Substitutions in a minibinder against a family 16 glycosyl hydrolase

The target was a family 16 glycosyl hydrolase from Micrococcaceae.

Target sequence: MRTSDRDPKYHPVLILWPNNNTSPNCAEIDYAEGTSDTSKIKFFLHYACSGSNFQTQRAQTIDTTQWHNYAVQWTPSGITGYIDGVPWFTDTDPAHQPTAGMHQTIQLDWFPDGTATKPSQMQVDWVRVYA

Starting binder sequence: QNIRVRLSIEQDSDGNPVVKVVIEVDGVVVIDRTYIFLKNNIRPQVVEKVIRIIVGEDGGLYLLELIVRVRIRVKKNGLFRVRVRVDIFIYRLN

All structures and binding outcomes here were computed, not measured.

The first mutant combined L79K and R81Y and ranked about level with the starting sequence, which remained the parent. The binder's Leu79 had rested against target Asp113 and Gly114, whereas lysine only grazed Pro112 and Asp113. Tyr81 lay against target Phe111 just as the arginine had, suggesting that either side chain could cover that ring.

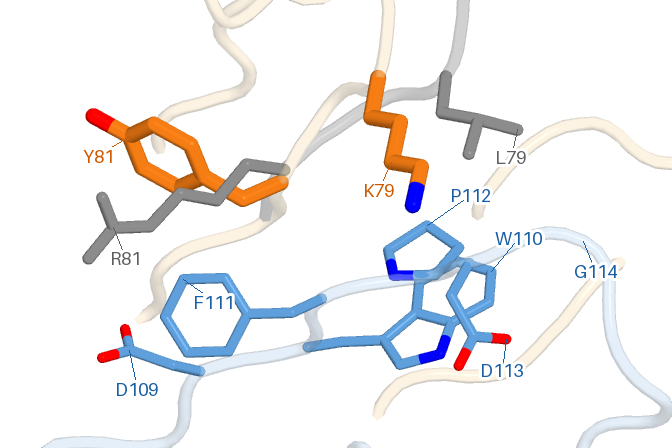
R81Y and L79K beside target residues Asp109 to Gly114, with old side chains in gray, new ones in orange and the target in blue. Here and below, any dashes link polar atoms that lie close in one sampled model; only those that persist from model to model count as bonds in the text.

With P17V and V82L, predicted binding was stronger, and both substitutions entered the parent sequence. In the binder's second strand, Val17 reached target Trp110, where proline had made no consistent contact. In the sixth strand, Leu82 kept valine's backbone hydrogen bond and packing with the same tryptophan. Better hydrophobic coverage of the indole was a plausible cause, though neither substitution was tested alone.

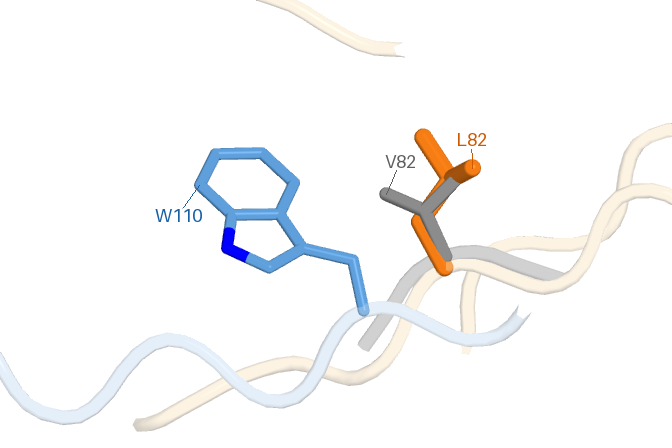
V82L beside target Trp110.

The R71K and L79R mutant scored below this new parent. Binder position 71, in the fifth strand, had no lasting contact with the target as either residue. Arg79 stayed against target Asp113 and added a hydrogen bond to its backbone, so the contacts did not explain the decline.

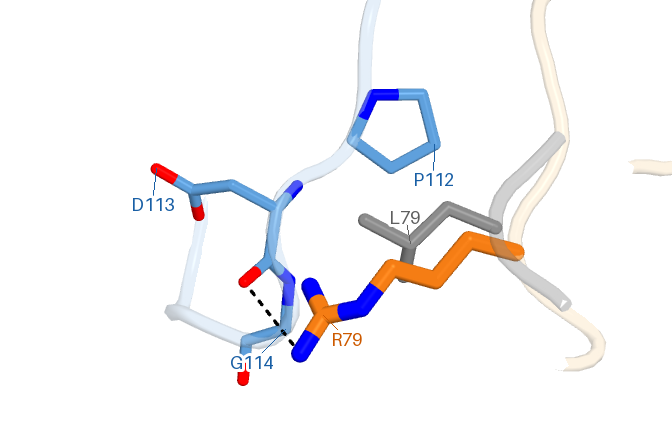
L79R with target Pro112, Asp113 and Gly114.

Pairing S8T with D87N weakened predicted binding. In the binder's first strand, Thr8 hydrogen-bonded to target Gln121, which serine had simply rested against. In the sixth, Asp87 had hydrogen-bonded to both His103 and Thr105 of the target, and asparagine kept only the bond to Thr105. A carboxylate may have suited the histidine better, although S8T could also have contributed.

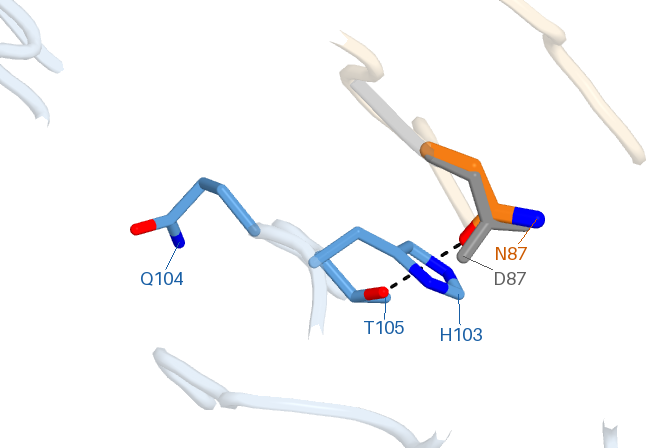
D87N with target His103, Gln104 and Thr105.

The mutant carrying L82F and R85Y ranked lower than the parent sequence. Phe82 preserved the contacts with target Trp110, but the binder's nearby Phe80 lost its packing against Trp110 and Pro112, perhaps through crowding. Farther along the sixth strand, Arg85 had lain against target Trp17 and Thr105, and tyrosine exchanged the Trp17 contact for one with Gln107.

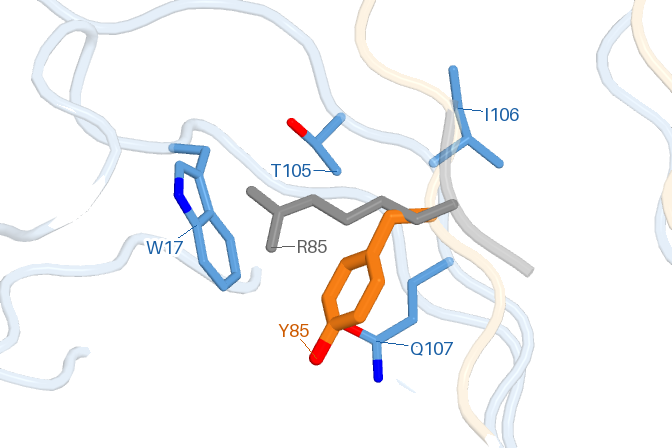
R85Y among target Trp17, Thr105, Ile106 and Gln107.

Q11E with R81Y left predicted binding essentially unchanged, and the pair was not kept. Glu11, in the binder's first strand, leaned on target Trp110 as the similarly shaped glutamine had. Tyr81 again took over arginine's contact with target Phe111, which evidently needed no positive charge.

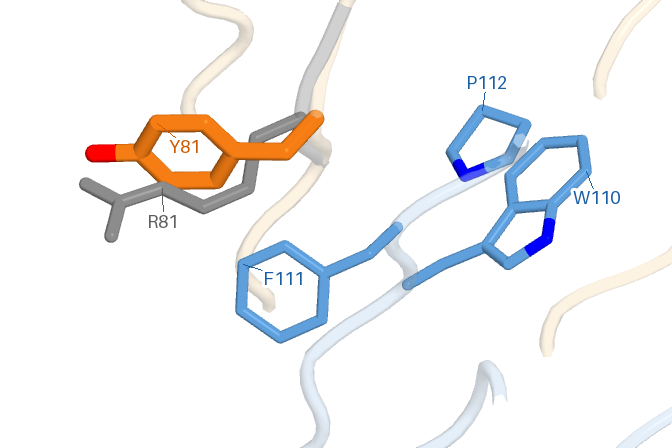
R81Y with target Trp110, Phe111 and Pro112.

V17P and L79N together scored below the parent. The restored Pro17 still touched target Trp110, while Asn79 only brushed the target loop where leucine had packed against Asp113. In the binder's first strand, Arg6 lost contact with target Gln123, and Ile9 lost its backbone hydrogen bond to target Tyr10. Proline, which lacks a backbone NH, may have unsettled the sheet, but its effect was not isolated.

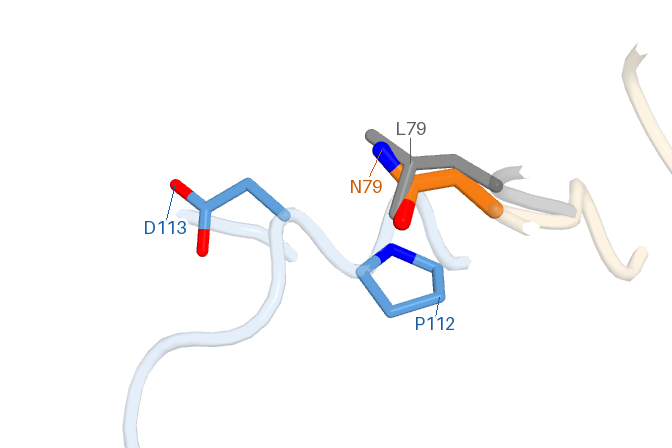
L79N near target Pro112 and Asp113.

Predicted binding was weaker for Q11F with R85E. The binder's Phe11 kept the contact with target Trp110 and added Thr117 and Pro119. Glu85, however, gave up arginine's packing against target Trp17 and Thr105 and scarcely reached the target strand. Losing the long arginine side chain probably outweighed anything the new ring offered.

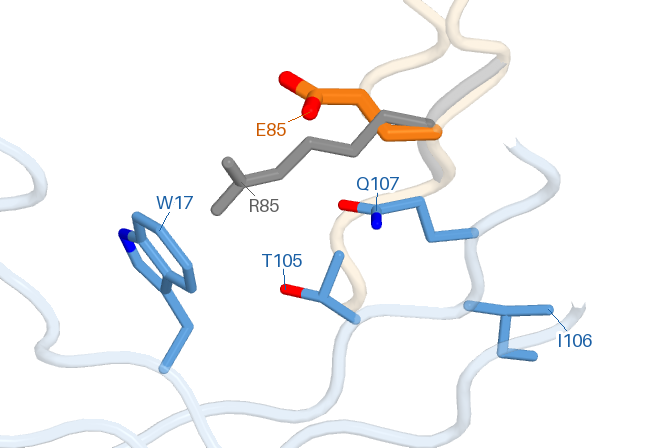
R85E with target Trp17, Thr105, Ile106 and Gln107.

The I9K and R85F mutant ranked far lower than the parent sequence. The binder's Ile9 had nestled among target Tyr10, Leu108 and Trp110. Lysine still hydrogen-bonded to Tyr10, but the bond from its backbone and the Leu108 contact were gone, and a charge would be costly in such hydrophobic surroundings. Phe85, like tyrosine earlier, touched target Thr105 and Gln107 but missed Trp17, so both substitutions may have hurt.

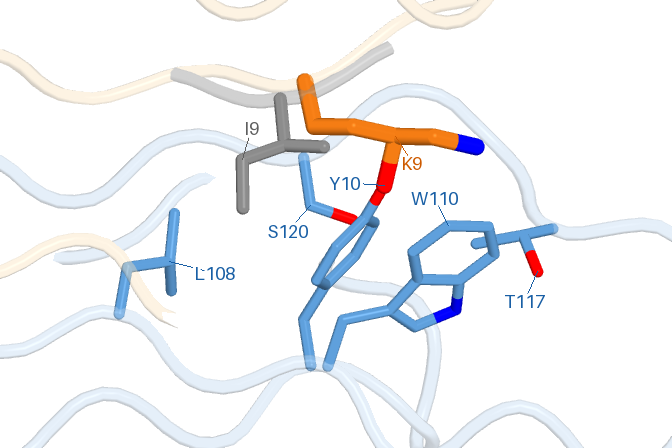
I9K among target Tyr10, Leu108, Trp110, Thr117 and Ser120.

L7N with R81H scored about the same as the parent, which was retained. In the binder's first strand, Leu7 had touched target Ile106, Gln107, Leu108 and Met122. Asparagine let go of Ile106 and Gln107 but preserved the backbone pairing with Met122. His81 stayed against target Phe111 and gained packing and a hydrogen bond with Asp109. Either the lost packing mattered little or the histidine made up for it.

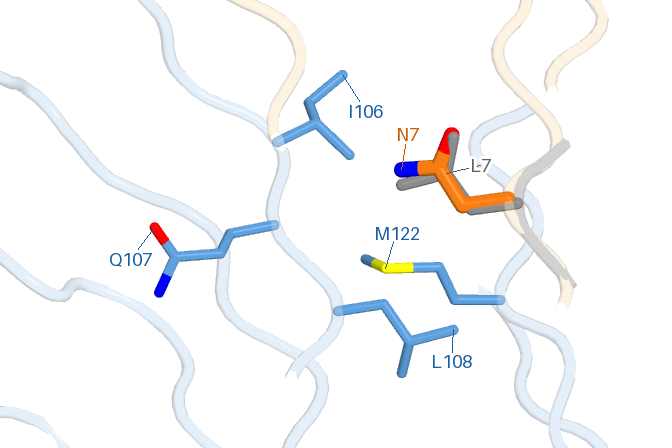
L7N with target Ile106, Gln107, Leu108 and Met122.

For R6N with V86W, predicted binding was far weaker. In the parent, Arg6 had packed against target Gln123, and Val86 had paired through its backbone with target Ile106. The mutant could not be placed reliably on the target, leaving no new contacts to interpret. A bulky tryptophan might have disrupted the sixth strand's pairing, but that remained conjecture.

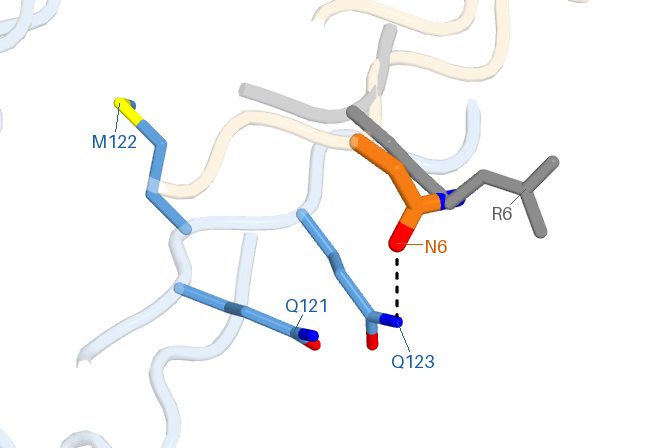
R6N with target Gln121, Met122 and Gln123.

The Q1R and V84K mutant scored far below the parent sequence. The binder's terminal residue only skimmed the target near Val127 in either form, and Lys84 retained valine's backbone hydrogen bond with target Leu108. The contacts therefore gave no clear reason for so large a drop. My suspicion fell on the lysine, which brought a charge opposite a hydrophobic target residue.

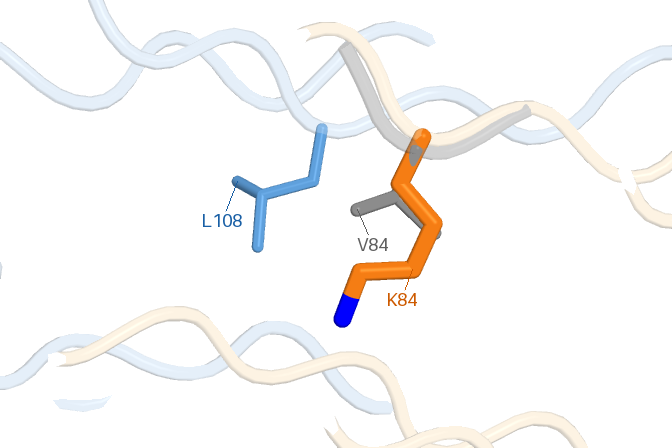
V84K beside target Leu108.

Combining I3V and F89Y made no real difference to the ranking, and neither was carried forward. Val3, in the binder's first strand, maintained the backbone pairing with target Val127. Tyr89, in the sixth, lay against target His103 as phenylalanine had and added a hydrogen bond to it, with no evident benefit.

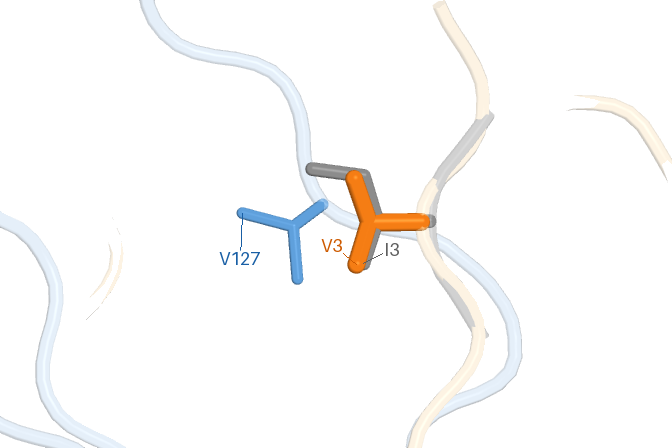
I3V beside target Val127.

I9F with K75I ranked lower than the parent. Phe9 still packed among target Tyr10, Leu108 and Trp110 but, like lysine at this position, lost the backbone hydrogen bond to Tyr10. In the binder's fifth strand, Ile75 gave up only lysine's glancing contact with target Phe111. Position 9 thus seemed the likelier cause, suggesting that shape mattered there as well as hydrophobicity.

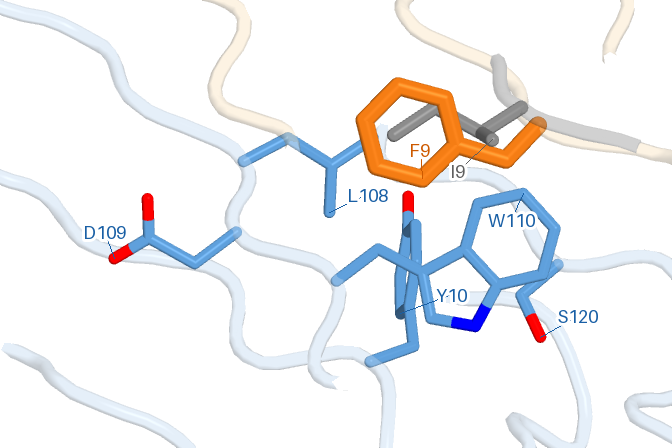
I9F among target Tyr10, Leu108, Asp109, Trp110 and Ser120.

The V5I and Q11R mutant scored on a par with the parent sequence and was not kept. Ile5, in the binder's first strand, preserved valine's packing against target Ile106 and its backbone pairing with Val124, although binder Leu7 lost touch with Ile106. Arg11 rested against target Trp110 as glutamine and glutamate had, so that contact accommodated either charge.

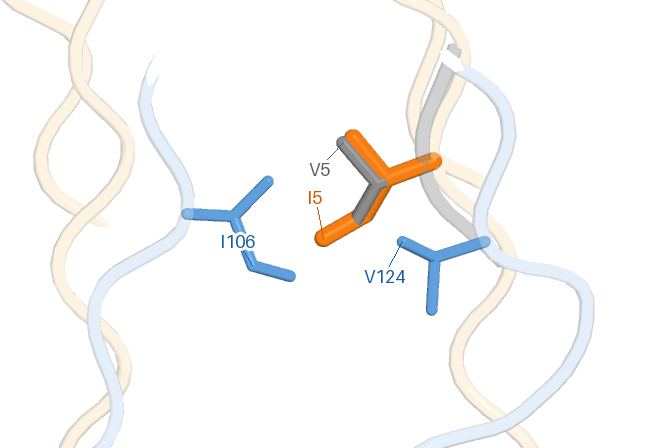
V5I with target Ile106 and Val124.

Q1G with Q11E ranked higher than the parent, and both substitutions were kept. Gly1 still only grazed target Val127, and Glu11 stayed against target Trp110. Nearby in sequence, the binder's Asn2 gained packing against target Trp126, while its Arg4 lost a salt bridge to target Asp125. Since Q11E had made no difference alongside R81Y, glycine may have helped by freeing the terminus to settle, though no mutant isolated it.

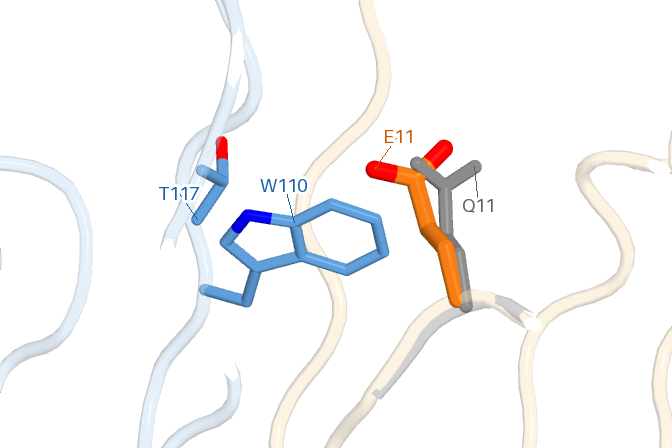
Q11E with target Trp110 and Thr117.

That mutant was the best design overall. It carried Q1G, Q11E, P17V and V82L, ranked far higher than the starting sequence, and had a confidently predicted interface.

Final binder sequence: GNIRVRLSIEEDSDGNVVVKVVIEVDGVVVIDRTYIFLKNNIRPQVVEKVIRIIVGEDGGLYLLELIVRVRIRVKKNGLFRLRVRVDIFIYRLN

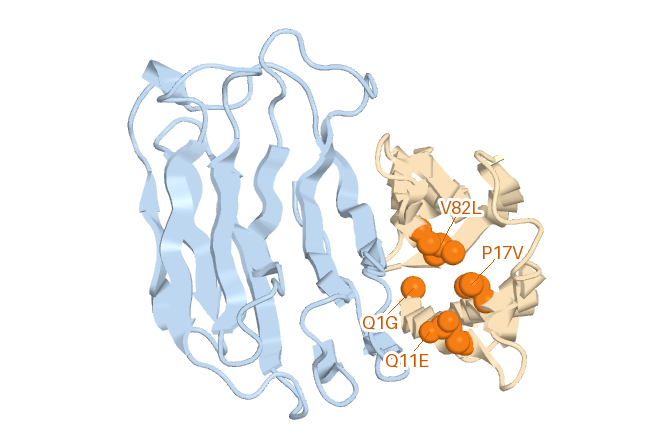
The whole final complex, with the target in pale blue, the binder in pale orange and side chains that differ from the start as orange spheres.

Taken together, the predictions favored a binder that paired backbone to backbone with two target strands. Binder positions 3, 5, 7 and 9 ran along target Val127 to Ser120, and positions 82, 84, 86 and 88 along target Trp110 to Gln104. On that framework they favored aliphatic side chains around target Trp110, supplied by Ile9, Val17 and Leu82. They also favored Arg85 reaching target Trp17, Asp87 hydrogen-bonding to target His103 and Thr105, valines at binder positions 84 and 86, and possibly glycine at the N terminus. The binder's Arg83 formed a salt bridge with target Asp109 but was never varied.

Binder positions 11 and 81 tolerated several side chains, and extra hydrogen bonds did not reliably raise the ranking. With the caution that every substitution came paired with another, the predictions argued against lysine at binder positions 9 or 84, large rings at 9, 82 or 86, and replacing Arg85 or Asp87.